# Shaping a nanobody against a DUF2513 protein

The target is a DUF2513 domain-containing protein from Bacteroidota.

Target sequence: MEDLEKKWEELILRLETVFEDELTLKSILFLIGVQELGQGIRDFDKEEKTYLLHIATCKLLIPFGYYKFKSVDEDGWPHFEEVKKLERLGAKSQKNLMKRAILRYFE

Starting nanobody, numbered sequentially along the chain: EVQLLESGGGEVQPGGSLRLSCAASGFTFSDYNMHWYRQAPGKQREWVSTIKDSGSAYYASSVKGRFTISRDNAKNTLYLQMSSLRAEDTAVYYCAKPKDPNRPLSLVYYWGQGTLVTVKP

Backbone model:
């Protein structure tokens, strides 16, 4: 088993203990988005949930050079500017990058 | 030791006003976003409002325009000014402090004991 996958599984176990629920990559991104929004856990509609995933992706990938912070709008939602295109990576490489970024985030 | 002590709840008529307070101790109050949540009988706890360490304030749509969150960092106190109160605002109101101001555990909270707000006809 790859070292990345072992660290990933260990993180998942830790987070599932804290949140008392099964966690997928998408649900972890959602939680990171909620945290970065800073408005606490609340009801979000479908459009808001989609944007929370975007916020998480952008924030996670700032240290890797893909995004930079731009502004916060009047409702408190952060906006980001693309610096480097993620699509240049294949799907497996993108997934592994996201796992590394999430592991770095929870250090 | 983190302590959060809500007060200011009571009975009020529809359209009335109340001011809730949360006295905080055991941490550097000014470093933290602070939240108000509420729980009506038989319902799940729901978010009401957040004030960030910067002072920026955000509200659930159901209370926007009627409630005002504020903080006094010199007194380590969080406030919720409630006006135009409605029957559906009846709940126990909780002050919530994130465990960690800057990390994923900021969605894990310390909670106060709560203060009951009852809106009666």
């Amino acid at each position: 088993m790859e070292d990345l996958e072992k660290k990933w599984e260990e993180l998942i176990l830790r987070l599932e203990t804290v949140f008392e629920d099964e966690l997928t990559l998408k649900s972890i991104l959602f939680l990171i988005g909620v945290q970065e929004l800073g408005q606490g856990i609340r009801d979000f509609d479908k459009e808001e949930k989609t944007y929370l995933l975007h916020i998480a992706t952008c924030k996670l990938l700032i240290p890797f050079g893909y995004y930079k912070f731009k502004s916060v709008d009047e409702d408190g939602w952060p906006h980001f500017e693309e610096v480097k295109k993620l699509e240049r990576l294949g799907a497996k490489s993108q997934k592994n990058l996201m796992k590394r970024a999430i592991l770095r985030y929870f250090e | 030791e983190v302590q959060l002590l809500e007060s200011g709840g009571g009975e009020v008529q529809p359209g009335g006003s109340l001011r809730l307070s949360c006295a905080a101790s055991g941490f550097t109050f000014s470093d933290y976003n602070m939240h108000w949540y509420r729980q009506a009988p038989g319902k799940q706890r729901e978010w009401v409002s957040t004030i960030k360490d910067s002072g920026s304030a955000y509200y659930a749509s159901s209370v926007k325009g009627r409630f005002t969150i504020s903080r006094d960092n010199a007194k380590n106190t969080l406030y919720l000014q409630m006006s135009s109160l409605r029957a559906e605002d009846t709940a126990v109101y909780y002050c919530a402090k994130p465990k960690d101001p800057n990390r994923p555990l900021s969605l894990v909270y310390y909670w106060g004991q709560g203060t009951l707000v009852t809106v009666k006809p």

None of these binders has been made or assayed, so all structures and outcomes are computed predictions.

## 1. Variant P104L

Pro104 in the binder's CDR3 loop becomes leucine. The starting design, our first incumbent, has no reliable placement on the target, so the proline's contacts are unknown. The P104L mutant is predicted to bind less avidly than the incumbent. Its placement is also uncertain, leaving no contacts to explain the decline.

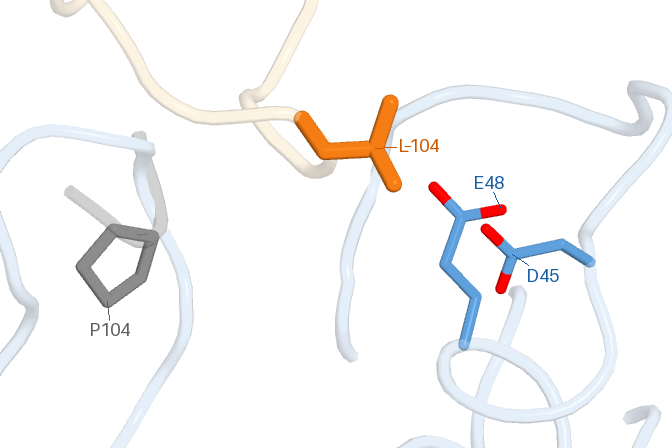
P104L near target Asp45 and Glu48, with the old binder laid onto the new pose (old side chain gray, new orange, target residues blue). The close-ups each come from a single predicted structure, whose polar contacts are dashed; the description keeps to bonds found in a majority of the models.

## 2. Variant P101L/P104L

Two CDR3 prolines, neither with known contacts, become leucines. Once P101L/P104L is in the sequence, predicted affinity is higher, and this variant becomes the incumbent. Leu104 rests against Leu15 and Val18 on a target helix, while Leu101 makes no lasting contact. Since P104L alone did not help, removing Pro101 may free the loop to bring Leu104 to this nonpolar surface.

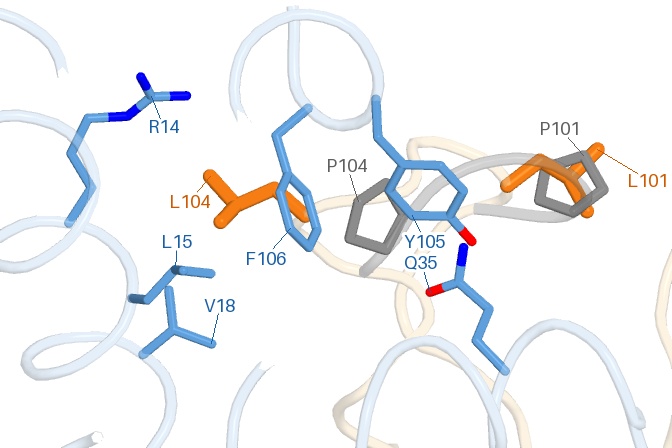
P101L/P104L with target Leu15, Val18, Gln35 and Phe106.

## 3. Variant Y58D/L107V

Binder Tyr58, in CDR2, lies against target Gln39, Asp75 and Gly76, and CDR3 Leu107 against target Phe19, Leu31 and Gln35. Compared with the incumbent, Y58D/L107V produces much looser predicted binding. No dependable binding mode remains. Aspartate may be repelled by target Asp75, and valine may be too short, but the two effects cannot be separated.

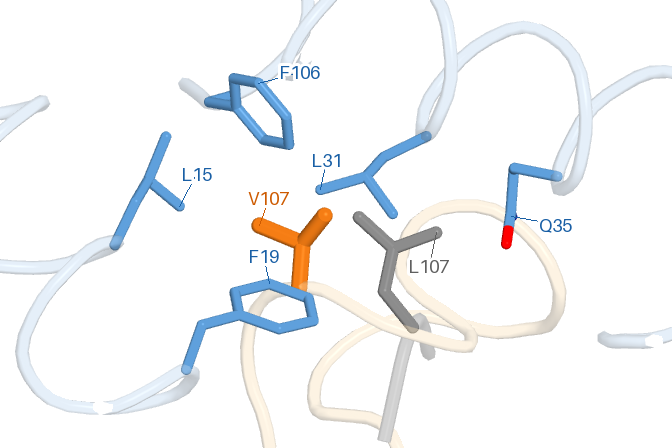
L107V with target Phe19, Leu31 and Gln35.

## 4. Variant L104G

Glycine removes the side chain with which binder Leu104 touches target Leu15 and Val18. The L104G mutant is expected to bind far less avidly than the incumbent. Its position on the target becomes uncertain, probably because glycine both gives up hydrophobic contact and makes the loop more flexible.

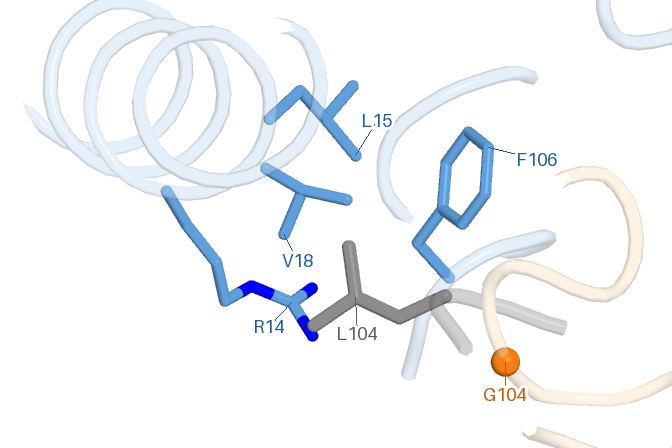
L104G with target Arg14, Leu15, Val18 and Phe106.

## 5. Variant R103I/S106R

In CDR3, Arg103 contacts target Gln35, Tyr105 and Phe106, hydrogen-bonds to the Tyr105 backbone, and sits near the like charge of target Lys59. Binder Ser106 hydrogen-bonds to Gln35. With R103I/S106R in place, computed affinity is far lower. The new contacts cannot be assigned. Isoleucine cannot supply arginine's hydrogen bond, and arginine may crowd serine's site; either could be responsible.

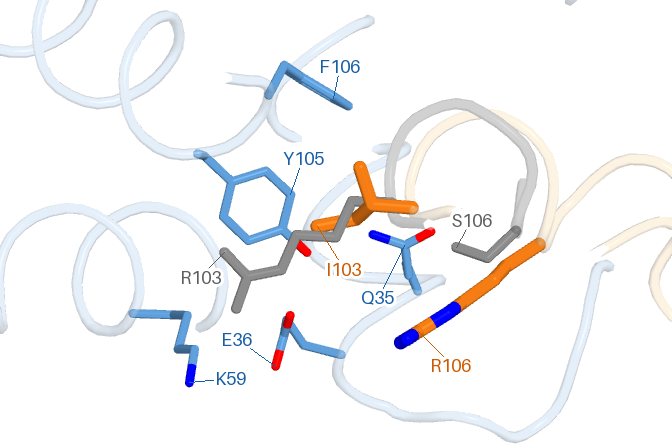
R103I/S106R with target Gln35, Lys59, Tyr105 and Phe106.

## 6. Variant N33S/R103Y

Asn33 in CDR1 hydrogen-bonds to the backbone of target Gly38, while binder Arg103 lies along target Gln35, Tyr105 and Phe106. N33S/R103Y produces roughly equivalent predicted binding, so the incumbent stays.

Ser33 has no consistent partner. Tyr103 lies against target Arg14 and Phe106, hydrogen-bonding to the former and to the backbone of the latter. Binder Leu104 also shifts from target Leu15 and Val18 to Phe19, Leu31 and Ile32. Gains and losses may simply cancel.

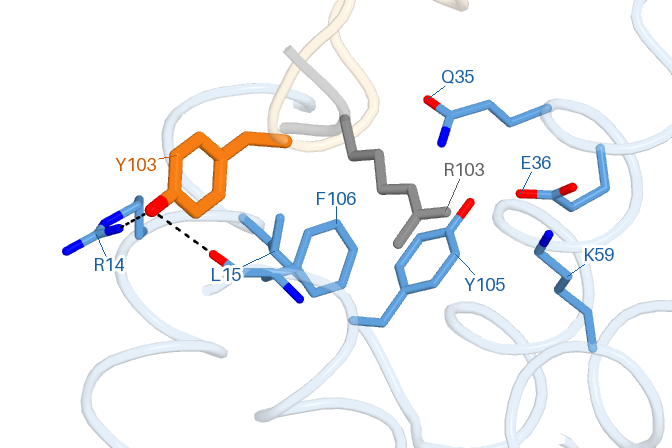
R103Y with target Arg14, Gln35, Tyr105 and Phe106.

## 7. Variant Y58T/L104Y

The binder loses the ring that meets target Gln39, Asp75 and Gly76, and gains one where Leu104 meets target Leu15 and Val18. The Y58T/L104Y mutant is predicted to bind far less avidly than the incumbent. It has no well-defined pose. Lost surface at 58 or excess bulk at 104 could account for this.

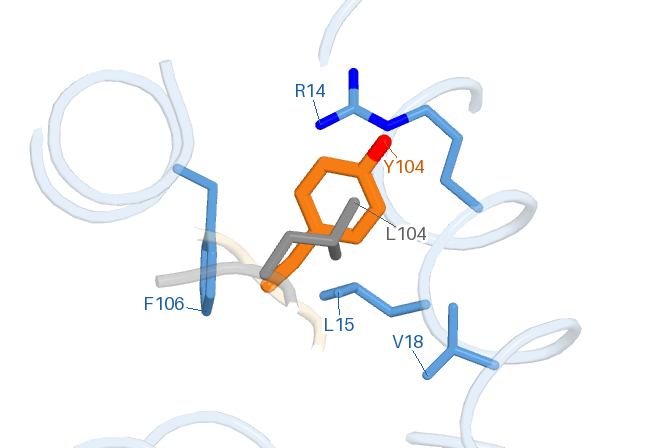
L104Y with target Arg14, Leu15, Val18 and Phe106.

## 8. Variant Y58T

Now only binder Tyr58 changes, beside target Gln39, Asp75 and Gly76. Once Y58T is in the sequence, modelled affinity is far lower. The binder again cannot be placed reliably, which suggests that small, branched threonine cannot cover these target loops as a flat ring does. This mutation is damaging enough alone that the previous variant says little about Tyr104.

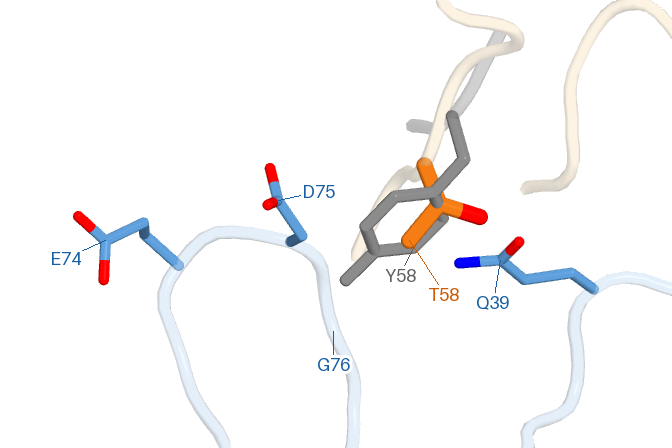
Y58T with target Gln39, Glu74, Asp75 and Gly76.

## 9. Variant T50N

Thr50 in CDR2 touches target Gln39 and hydrogen-bonds to its backbone. Compared with the incumbent, T50N produces tighter predicted binding and is carried forward. Asn50 still touches Gln39 but bonds to the backbone of target Gly38, while binder Arg103 loses contact with target Gln35. The amide reaches farther than a threonine hydroxyl and may meet this loop's backbone with better geometry.

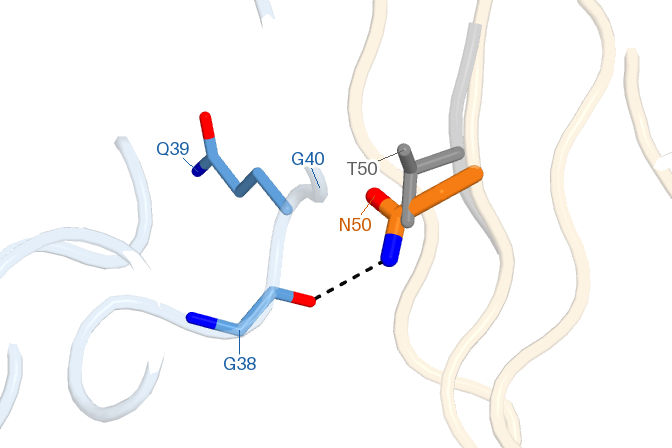
T50N with target Gly38, Gln39 and Gly40.

## 10. Variant N102D/V108I

In CDR3, Asn102 has no persistent target contact, and Val108 sits against target Val18 and Phe19. The N102D/V108I mutant is expected to bind far more avidly and becomes the incumbent.

Ile108 keeps the same partners, and Asp102 only grazes target Gln35. Binder Arg103 leaves target Tyr105 and the repulsive Lys59, now bonding to the backbones of target Phe106 and Glu107. Binder Leu104 gains contact with Phe19. Isoleucine may fill the nonpolar patch better, and aspartate may reorient its arginine neighbour, but neither mutation can be credited separately.

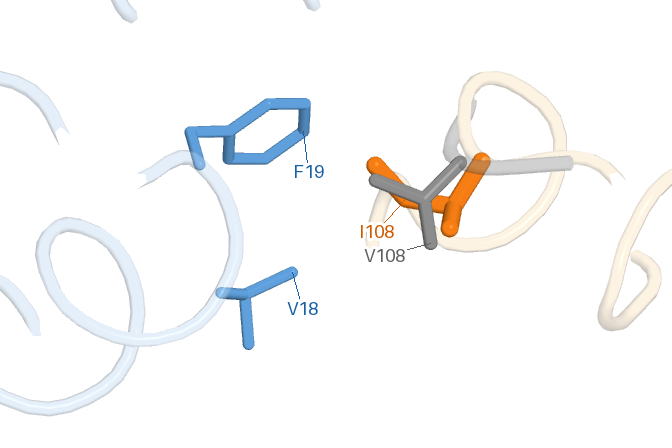
V108I with target Val18 and Phe19.

## 11. Variant N50H

Histidine replaces binder Asn50, which bonds to the target's Gly38 backbone and touches Gln39. With N50H in place, predicted affinity is far lower. No trustworthy pose emerges. Histidine can also form hydrogen bonds, so the likely problem is a ring too bulky for a site that accepts threonine and asparagine.

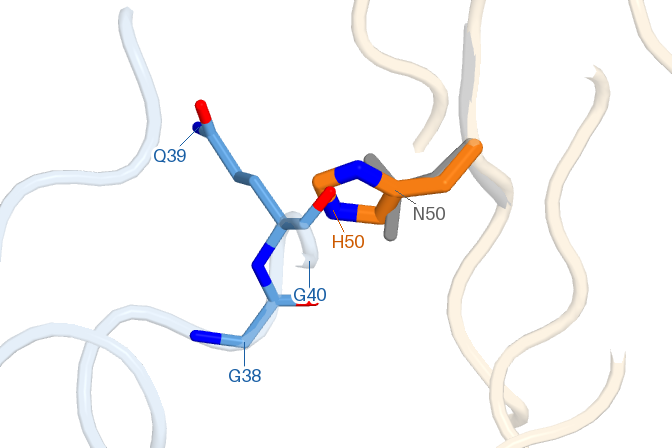
N50H laid onto the earlier design's pose, with target Gly38, Gln39 and Gly40.

## 12. Variant H35N/Y58Q

His35 in CDR1 hydrogen-bonds to the backbone of target Gln39, and binder Tyr58 covers target Gln39, Asp75 and Gly76. H35N/Y58Q produces much looser computed binding than the incumbent shows. The interface becomes ill-defined. Losing the tyrosine ring may suffice, as with Y58T, so the effect of Asn35 is unknown.

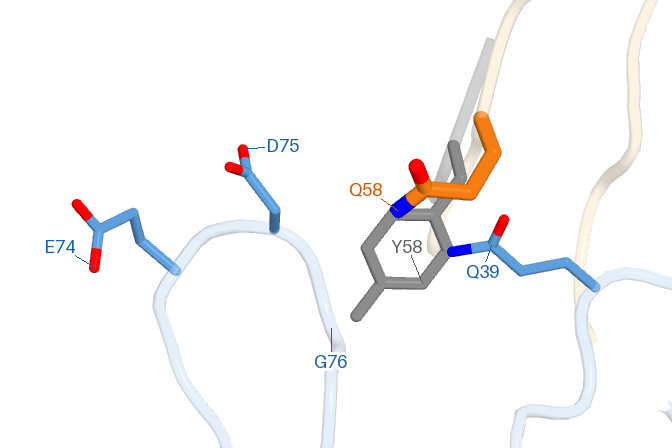
Y58Q with target Gln39, Glu74, Asp75 and Gly76.

## 13. Variant N50Y/Y58N

Two CDR2 residues trade identities. Both touch target Gln39, with Asn50 also reaching target Gly38, and Tyr58 target Asp75 and Gly76. The N50Y/Y58N mutant is predicted to bind far less avidly than the incumbent. Its contacts are unresolved, but the swap plausibly combines two earlier problems: a ring at 50 and none at 58.

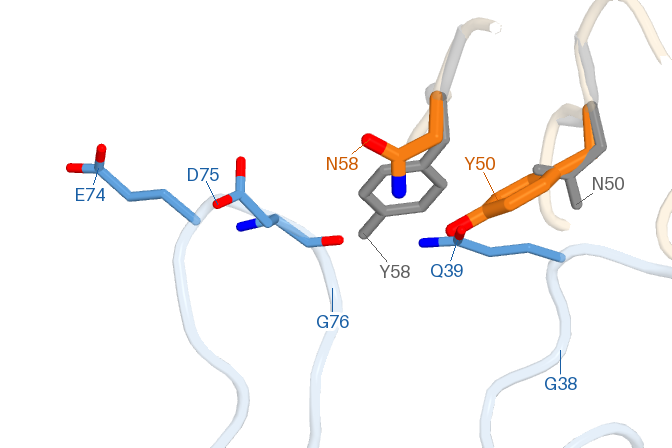
N50Y/Y58N laid onto the earlier design's pose, with target Gly38, Gln39, Asp75 and Gly76.

## 14. Variant R103N/S106H

Binder Arg103 bonds to the backbones of target Phe106 and Glu107, and binder Ser106 to target Gln35. Once R103N/S106H is in the sequence, expected affinity is far lower. The binder has no clear docking position. Asparagine may lack reach, or histidine may be too large beside Gln35.

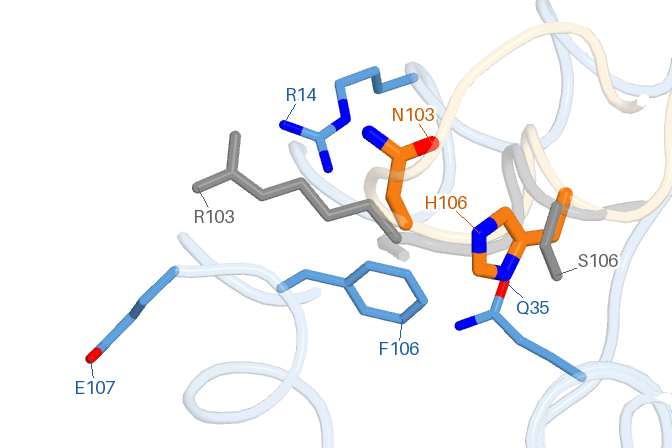
R103N/S106H with target Arg14, Gln35, Phe106 and Glu107.

## 15. Variant Y58H/L107H

Histidines replace binder Tyr58, beside target Gln39, Asp75 and Gly76, and binder Leu107, now nestled among target Leu31, Val34, Gln35 and Ile41. Y58H/L107H produces much looser predicted binding than the incumbent shows. The pose is unreliable. A polar ring probably suits leucine's largely nonpolar site poorly, though the smaller ring at 58 may also contribute.

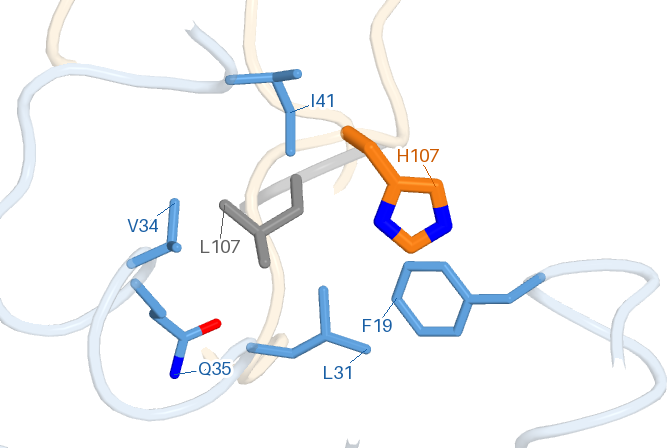
L107H laid onto the earlier design's pose, with target Leu31, Val34, Gln35 and Ile41.

## 16. Variant I108K

Lysine replaces CDR3 Ile108, which lies against target Val18 and Phe19. The I108K mutant is expected to bind far less avidly than the incumbent. No convincing complex results, probably because burying a charge against these nonpolar side chains strips away its water without offering a partner.

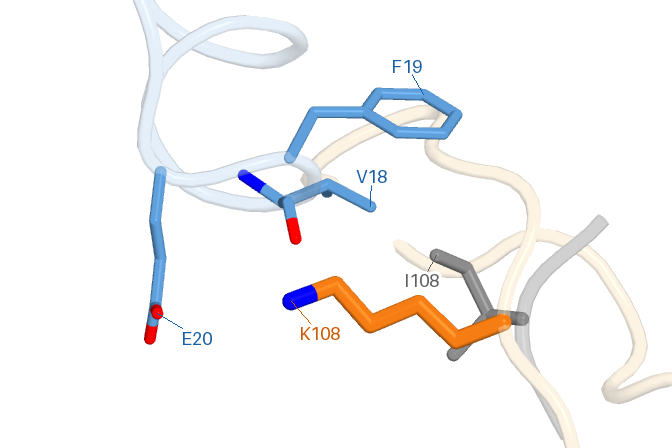
I108K laid onto the earlier design's pose, with target Val18, Phe19 and Glu20.

## What this target wants from a binder

The best design carries T50N/P101L/N102D/P104L/V108I. It has a confidently modelled interface and is predicted to bind far better than the start.

Final sequence: EVQLLESGGGEVQPGGSLRLSCAASGFTFSDYNMHWYRQAPGKQREWVSNIKDSGSAYYASSVKGRFTISRDNAKNTLYLQMSSLRAEDTAVYYCAKPKDLDRLLSLIYYWGQGTLVTVKP

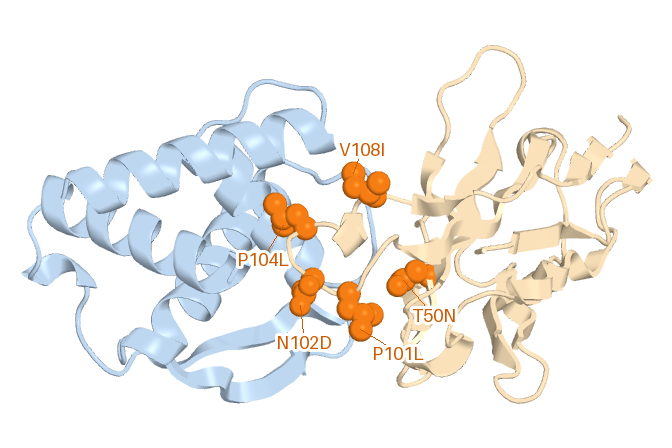
The final complex, with the target pale blue, the binder pale orange and side chains that differ from the start as orange spheres.

Against the target's helices, the predictions favor aliphatic CDR3 side chains. Leu104 meets target Phe19, Leu31, Ile32, Gln35 and Phe106; Leu107 meets target Leu31, Val34, Gln35 and the loop residue Ile41; and Ile108 meets target Val18 and Phe19. Beside them, the binder's small Ser106 bonds to Gln35, and its long Arg103 reaches the target's C-terminal backbone, although tyrosine there is tolerated alongside N33S.

Along target Leu37 to Ile41, the predictions favor side chains that hydrogen-bond to backbone. Binder Asn33, His35, Asn50, Lys52 and Tyr109 do so, as do framework Tyr37 and Trp47. Asparagine is the best residue tried at 50, and every variant lacking Tyr58 fares much worse.

The clearest things to avoid in the binder are glycine at 104, lysine at 108, histidine at 50 and threonine at 58. Paired mutations also caution, less directly, against proline at 101, bulk at 106, and a shorter or polar side chain at 107.